Student: How does a small protein grip a site that mixes greasy side chains and exposed backbone with charges of both signs? The target is a DUF6884 domain-containing protein from Shewanella, and the binder is a 71-residue minibinder.

Target sequence: MNTTAIAAARGHRPPLHTELEASKRTLILPCSEKKRPEPSTAFDLYQGTGYLSIVKKFDRELLDRAFKLYFMSAKYGLINASDWIEPYDLKLSDELVESFGKDQDLKDKALQQIQTMNFDTTLYLMVPKLYQRAFAVLAGTAINSFKEVVPATGGILSQRGQLKRLLVKEVEDAELRFQRKCST

Starting binder: NLTVRPNMSPAELREVLRQIRRRKEARGGPGVPLTAEEQQLVAQAMQVLNGFEDDDQEANKAYEVLELVLQ

Here is the predicted structure of the unmutated complex.
């Protein structure tokens, strides 16, 4: 039973903004090879087909109602979608993932990012298998704090289908929650 | 003449999909339905393509052609 449900049973309601923030799922996306040539937020920096083309069919405001958005970056580790970063040319590899395990600064940064997530909701790890391993290496046992972790599974088409269905469902659900809470 | 084998590479799948796209374009392009043979080939190509990881560059190129075929 989460803190919000307990407070509601006692007649204590959190502020509207806090309740809406606590309902957001966590969505972790992979970086892309194609990037803007100039510094930007992570969300704007990563371009191209695949995951990013699917995600960017939705307005950012709608995505932000449903999700706290993060990226797994080959260079920066786990970052917030709003973090201001510079472009880079570095491809994730087994060797780089191994080096993440020895990089205490990246591990500390990842734990700081995880502390901003909603543990009482689902973590959607919508990234390829190598990136899933990179996340596990950086997060360590902190991954066990989440109520549920749902990784992308199967091949290229299955993963993209999972992402499409997830985005449609969660954006629609979040809009209903937003309308309901704002109307009371 | 067009076939899909279960062990095709992404580049081979892309070429099959490009040839289906050319046939569709000859009939009018976007919005034109695929023939029954083309639908079967596309379904087979999708099954094989799904054996590759999302970060496989050649698989992504094949996926782009698949999207055009399905328009």
């Amino acid at each position: 039973m989460n803190t919000t449900a307990i407070a509601a049973a006692r007649g204590h309601r959190p502020p509207l903004h806090t309740e809406l923030e606590a309902s957001k799922r966590t969505l972790i996306l992979p970086c892309s090879e194609k990037k803007r040539p100039e510094p930007s937020t992570a969300f704007d920096l990563y371009q191209g087909t695949g995951y990013l083309s699917i995600v960017k069919k939705f307005d950012r405001e709608l995505l932000d109602r449903a999700f706290k958005l993060y990226f797994m970056s080959a260079k920066y580790g786990l970052i917030n979608a709003s973090d201001w970063i510079e472009p880079y040319d570095l491809k994730l590899s087994d060797e780089l993932v191994e080096s993440f395990g020895k990089d205490q600064d990246l591990k500390d940064k990842a734990l700081q990012q995880i502390q901003t997530m909603n543990f009482d909701t689902t973590l959607y790890l919508m990234v390829p298998k190598l990136y899933q391993r990179a996340f596990a290496v950086l997060a360590g046992t902190a991954i066990n704090s989440f109520k549920e972790v749902v990784p992308a599974t199967g091949g290229i088409l299955s993963q993209r289908g999972q992402l499409k269905r997830l985005l449609v469902k969660e954006v629609e659900d979040a809009e209903l929650r937003f309308q309901r809470k704002c109307s009371t | 003449n067009l076939t899909v084998r279960p062990n095709m590479s992404p580049a081979e799948l892309r070429e099959v999909l490009r040839q289906i796209r050319r046939r569709k374009e000859a009939r009018g392009g976007p919005g034109v339905p695929l023939t029954a043979e083309e639908q079967q080939l596309v379904a087979q190509a999708m099954q094989v393509l799904n054996g590759f990881e999302d970060d496989d560059q050649e698989a992504n190129k094949a996926y782009e052609v698949l999207e055009l075929v399905l328009q």

Tutor: It has to cover the nonpolar groups while finding partners for the polar ones. At the start, the binder's second helix, third helix and connecting loop gather around the target's Gly155 to Arg160, a stretch that includes the hydrophobic Ile156 and Leu157. The loop also reaches the target's Pro128 and Lys129. All structures and outcomes here come from modelling, with no experimental test.

Student: What does D54E do in that loop?

Tutor: It is predicted to be roughly neutral, so the parent stays. Like Asp54, the binder's longer Glu54 lies against the target's Tyr51 and Ile156 and forms a salt bridge with Arg160. It trades contact with the target's Pro128 for Gln159 and adds a backbone hydrogen bond to Arg160. Keeping the charge seems to preserve the main interaction.

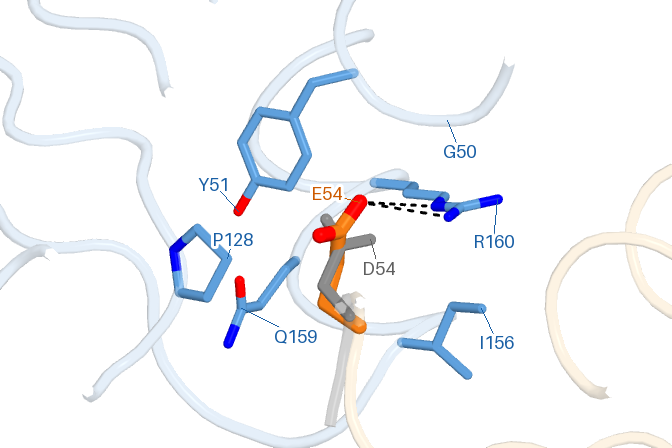
D54E is shown near the target's Tyr51, Ile156 and Arg160, with the old side chain gray, the new one orange and target residues blue. Each close-up shows one of several predicted models, with close polar atoms joined by dashes; the text follows the consensus of the predictions, so the two can differ.

Student: And N50E, in the second helix?

Tutor: Predicted affinity is higher, and this variant becomes the parent. The binder's Asn50 hydrogen-bonds to the target's Ser158 and to the backbone of Ile156, Leu157 and Ser158. Glu50 does the same and also reaches the backbone of Gly155. A target helix begins here, and its free backbone NH groups plausibly favor a carboxylate. Nearby, the binder's Asp54 takes over from Glu53 in pairing with the target's Lys129.

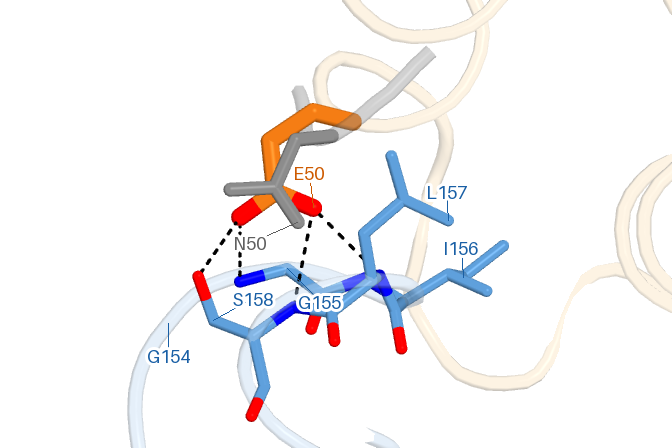
N50E is shown beside the target's Gly154 to Ser158.

Student: What about M46K, one turn earlier?

Tutor: It is predicted to be beneficial and is carried forward. The binder's Met46 and Lys46 both rest against the target's Leu157, so the contacts don't explain the gain. Lysine can offer a hydrocarbon stem while leaving its charge in water.

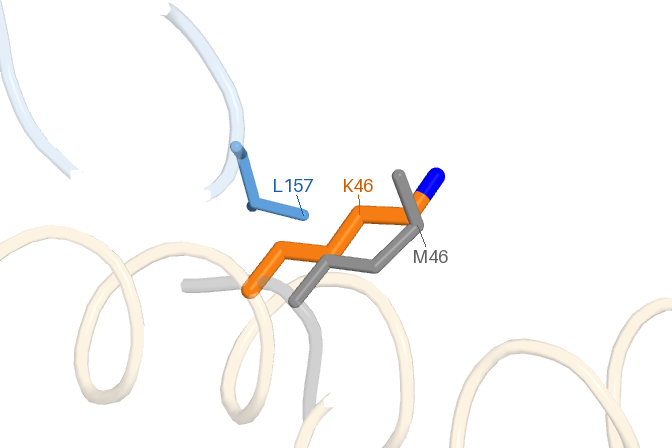
M46K is shown with the target's Leu157.

Student: Suppose E50R, D54E, D55E and E64V come together?

Tutor: That is predicted to destabilize the complex greatly, and no reliable binding geometry emerges. In the parent, Glu50 binds the target's backbone, Asp54 pairs with its Lys129, Asp55 touches its Pro128, and Glu64 hydrogen-bonds to its Thr49. The charge reversal at 50 is a suspect, but this variant cannot separate the edits.

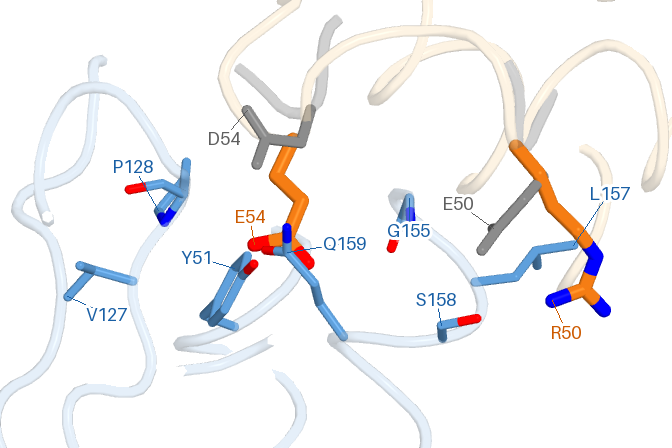
E50R and D54E are overlaid on the parent's pose, near the target's Pro128, Gly155 and Ser158.

Student: How does N60Q fare in the third helix?

Tutor: It underperforms in silico. The binder's Asn60 hydrogen-bonds to the target's Arg160, whereas Gln60 only grazes that residue and the nearby Thr49, Gly50 and Ile156. In this parent, the extra methylene may carry the amide out of position.

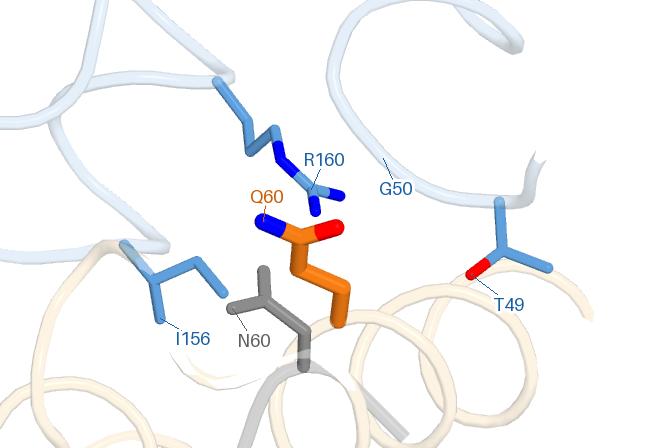
N60Q is shown among the target's Thr49, Gly50, Ile156 and Arg160.

Student: What of E50L, D54G, Q57R and E64S?

Tutor: Predicted affinity is far lower, and the binder cannot be placed with confidence. The edits remove the carboxylates facing the target's backbone, Lys129 and Thr49, along with the glutamine that hydrogen-bonds to its Glu33. Losing so much polar pairing could explain the drop, though each edit's share is unknown.

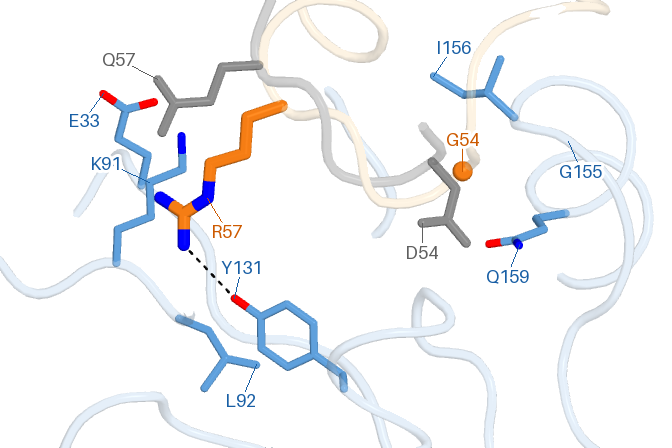
D54G and Q57R are shown with target residues including Glu33, Lys91 and Gln159.

Student: And L49R, D54N, A59V and E64D?

Tutor: Together they are predicted to be strongly deleterious, leaving no dependable pose. The parent's Leu49 touches the target's Leu157, and its Ala59 sits just beside the target's Ile156. Charge or bulk may fit poorly there, but the binder's contacts through Asp54 and Glu64 are also at stake.

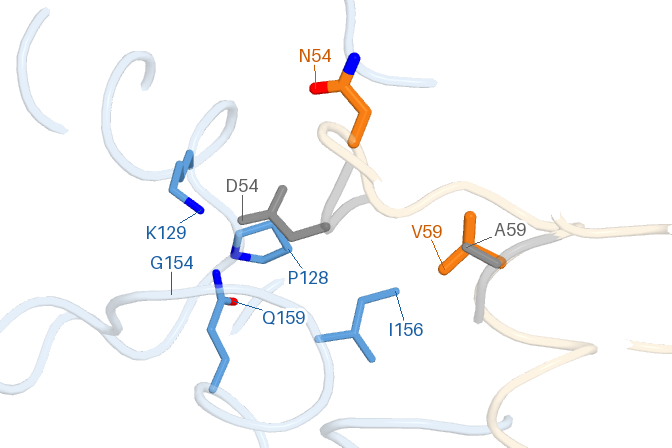
D54N and A59V are overlaid on the parent's pose, near the target's Lys129, Ile156 and Gln159.

Student: What happens with L49S, E50D, D54A and Q57N?

Tutor: This set is predicted to weaken binding sharply, and the new contacts are too uncertain to describe. Every edit shortens a binder side chain that touches the target. Asp50 keeps its charge but may fall short of the target's backbone, a possibility these combined edits cannot settle.

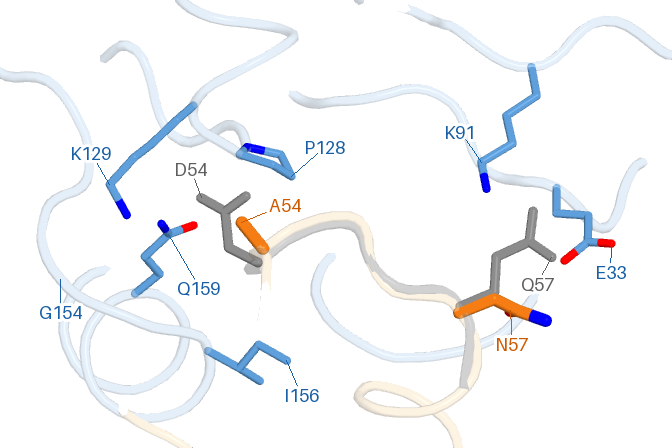
D54A and Q57N are overlaid on the parent's pose, near the target's Glu33, Lys91 and Lys129.

Student: How about Y63D, in the third helix?

Tutor: It underperforms badly in silico. The binder's Tyr63 lies across the target's Ile156, Leu157 and Arg160. Asp63 gains a salt bridge with that arginine and still touches Leu157, but loses Ile156. The ion pair apparently cannot replace a broad ring covering nonpolar surface.

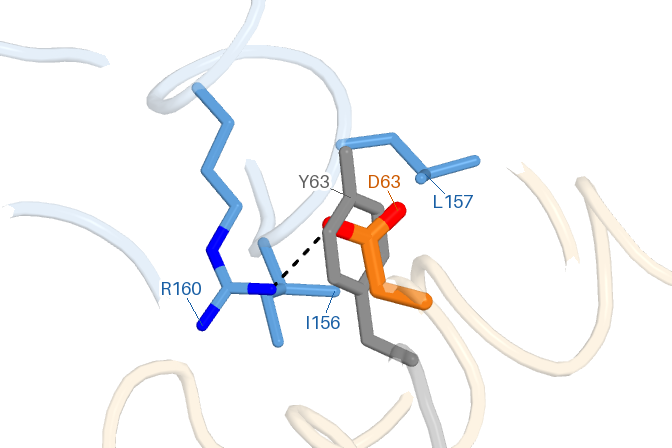
Y63D is shown against the target's Ile156, Leu157 and Arg160.

Student: Back in the loop, what does D55I do?

Tutor: It is predicted to weaken binding. The binder's Asp55 touches the target's Pro128, while Ile55 meets the target's Tyr131 instead. The neighboring binder residue, Asp54, loses its salt bridge to the target's Lys129, suggesting that the loop shifts at some cost.

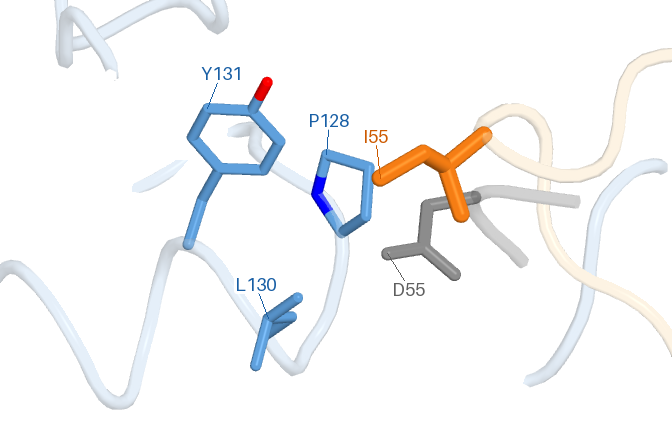
D55I is shown near the target's Pro128, Leu130 and Tyr131.

Student: And E64H?

Tutor: Predicted affinity is much lower. The binder's Glu64 hydrogen-bonds to the target's Thr49 from the third helix, but His64 finds no lasting partner. The binder also loses Glu50's bond to the backbone of target Ile156 and Asp54's salt bridge to target Lys129, so Glu64 may help seat the wider interface.

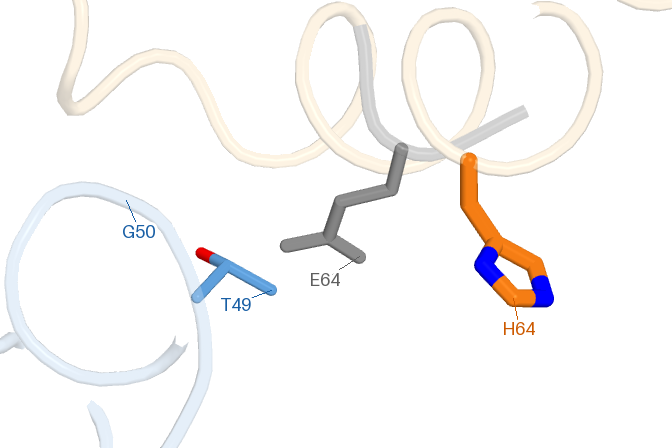
E64H is shown beside the target's Thr49 and Gly50.

Student: What does E50R do alone?

Tutor: It is predicted to be severely deleterious, with no trustworthy pose. The binder's Glu50 can accept hydrogen bonds from the target's backbone at Gly155 to Ser158. Arginine is a positively charged donor, presumably ill suited to the start of a helix. This edit could suffice to explain the earlier combination containing it.

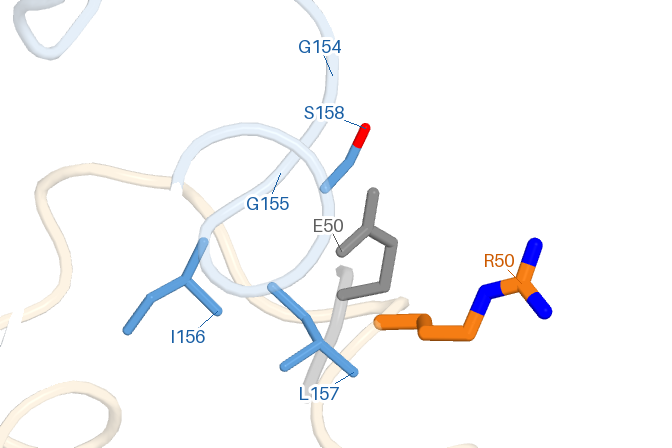
E50R is shown with the target's Gly154 to Ser158.

Student: What about A59L, in the third helix?

Tutor: It is predicted to destabilize the complex markedly. The binder's Ala59 only brushes the target's Ile156, and with Leu59 no clear bound arrangement emerges. There may simply be no room for a larger side chain.

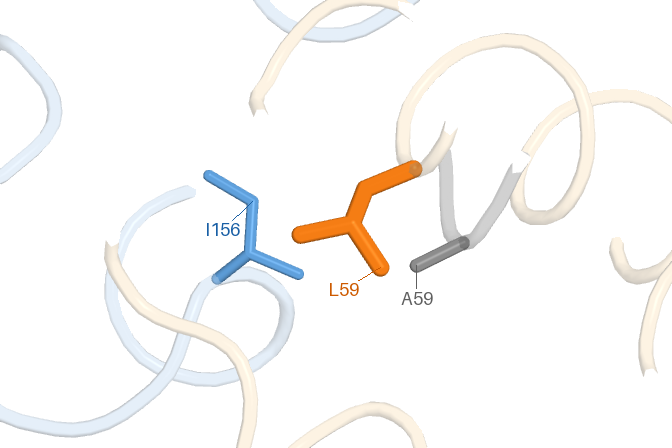
A59L is shown next to the target's Ile156.

Student: How do N7G, Q57D, N60Q and E67Q fare together?

Tutor: This variant far outperforms the parent in silico and replaces it. Binder positions 7 and 67 have no steady target contact before or after. The binder's Asp57 gives up Gln57's hydrogen bond to the target's Glu33 and puts a like charge beside it. Its Gln60 now hydrogen-bonds to the target's Arg160, although N60Q alone loses that bond and underperforms.

Elsewhere, the binder's Leu49 moves from target Leu157 to Ile156, its Phe52 regains a backbone-to-backbone hydrogen bond with that isoleucine, and its Glu53 meets target Pro128. The loop may be better seated, but the contacts don't fully explain the gain, and no single edit earns the credit.

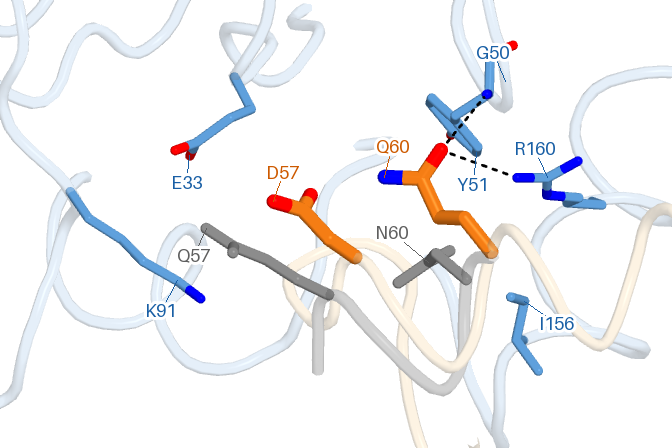
N60Q and Q57D are shown with target residues including Glu33, Lys91 and Arg160.

Student: From this parent, what does L49K do?

Tutor: Predicted affinity falls steeply. The binder's Leu49 rests on the target's Ile156, whereas the lysine variant has no reliable placement. A charge probably pays too much for shedding water against that hydrophobic side chain.

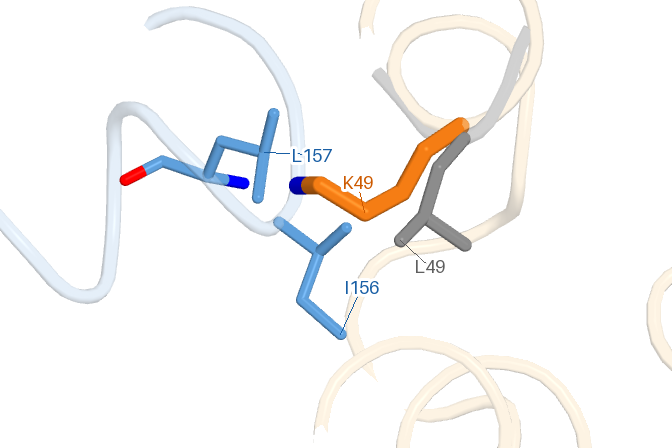
L49K is overlaid on the parent's pose, beside the target's Ile156 and Leu157.

Student: And L66N, in the third helix?

Tutor: It is predicted to be highly deleterious. Both binder residues merely skim the target's Leu157, so direct contact explains little. However, the binder's Leu49 and Phe52 lose their contacts with target Ile156, and its Glu53 leaves target Pro128. Leucine may support the helix packing that positions them.

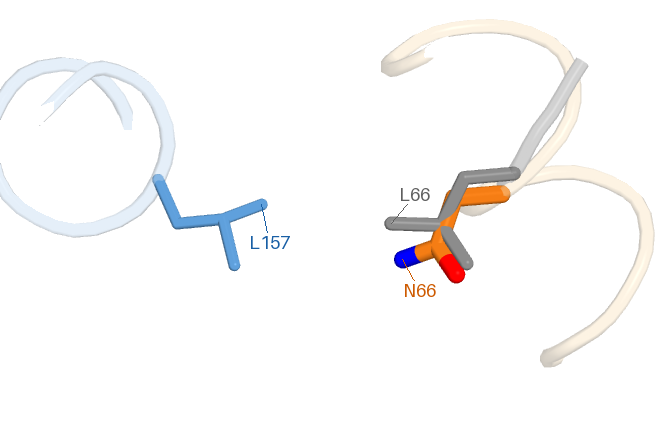
L66N is shown near the target's Leu157.

Student: What about L49M, E53D, D57S and Q60N?

Tutor: They are predicted to weaken binding substantially. The binder's Glu53 engages the target's Pro128, Lys129 and Gln159, while the shorter Asp53 holds nothing steadily. Among the other binder residues, Met49 touches target Ile156 and Leu157, Ser57 scarcely reaches target Glu33, and Asn60 keeps the bond to target Arg160. Lost reach at 53 is a plausible cause, though it is not isolated.

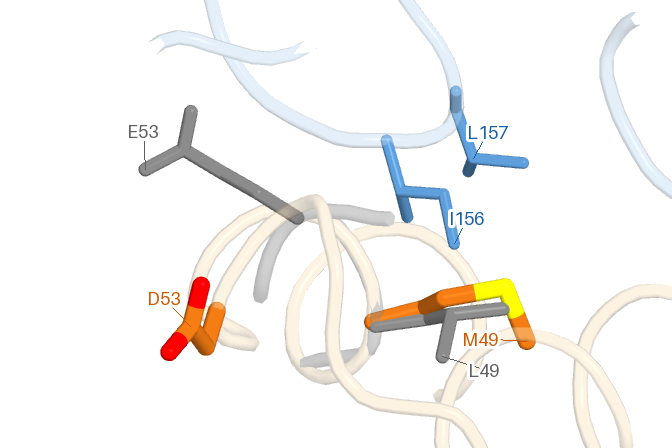
E53D and L49M are shown near the target's Ile156 and Leu157, with the parent overlaid on the variant's pose.

Student: What does E53L do?

Tutor: It underperforms heavily in silico, with no convincing pose. Leucine cannot reproduce the salt bridge from the binder's Glu53 to the target's Lys129, and its side chain cannot hydrogen-bond to that lysine's backbone or to target Gln159. This loop position appears to need polar chemistry.

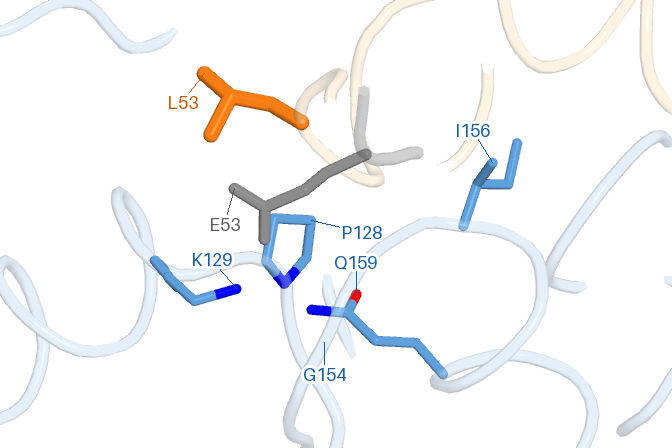
E53L is overlaid on the parent's pose, near the target's Pro128, Lys129 and Gln159.

Student: Which design comes out best overall?

Tutor: The one carrying N7G, M46K, N50E, Q57D, N60Q and E67Q, whose predicted affinity is far higher than the starting binder's.

Its sequence is: NLTVRPGMSPAELREVLRQIRRRKEARGGPGVPLTAEEQQLVAQAKQVLEGFEDDDDEAQKAYEVLQLVLQ

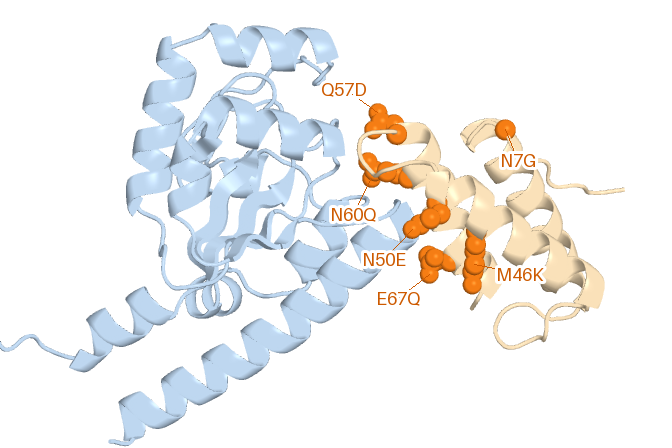
The whole final complex is shown with the target pale blue, the binder pale orange and side chains that differ from the start as orange spheres.

Student: So what does this target want from a binder?

Tutor: The predictions favor acidic groups around a hydrophobic center. Glutamate at binder position 50 meets the target's backbone around Gly155 to Ser158. The binder's Glu53 pairs with the target's Lys129, while its Asp54 and Glu64 end up paired with the target's Arg160, which also hydrogen-bonds to an amide at binder position 60. At the center, the binder's Leu49, Tyr63 and Lys46 cover the target's Ile156 and Leu157, supported by a backbone hydrogen bond from the binder's Phe52.

The predictions also favor keeping the binder's Asp55, small Ala59 and nonpolar Leu66. They disfavor arginine at 50, lysine at 49, leucine at 53, histidine at 64, and trading the ring at 63 for a salt bridge. Glutamine at 60 is favored only in company with other edits, so it needs judging in context.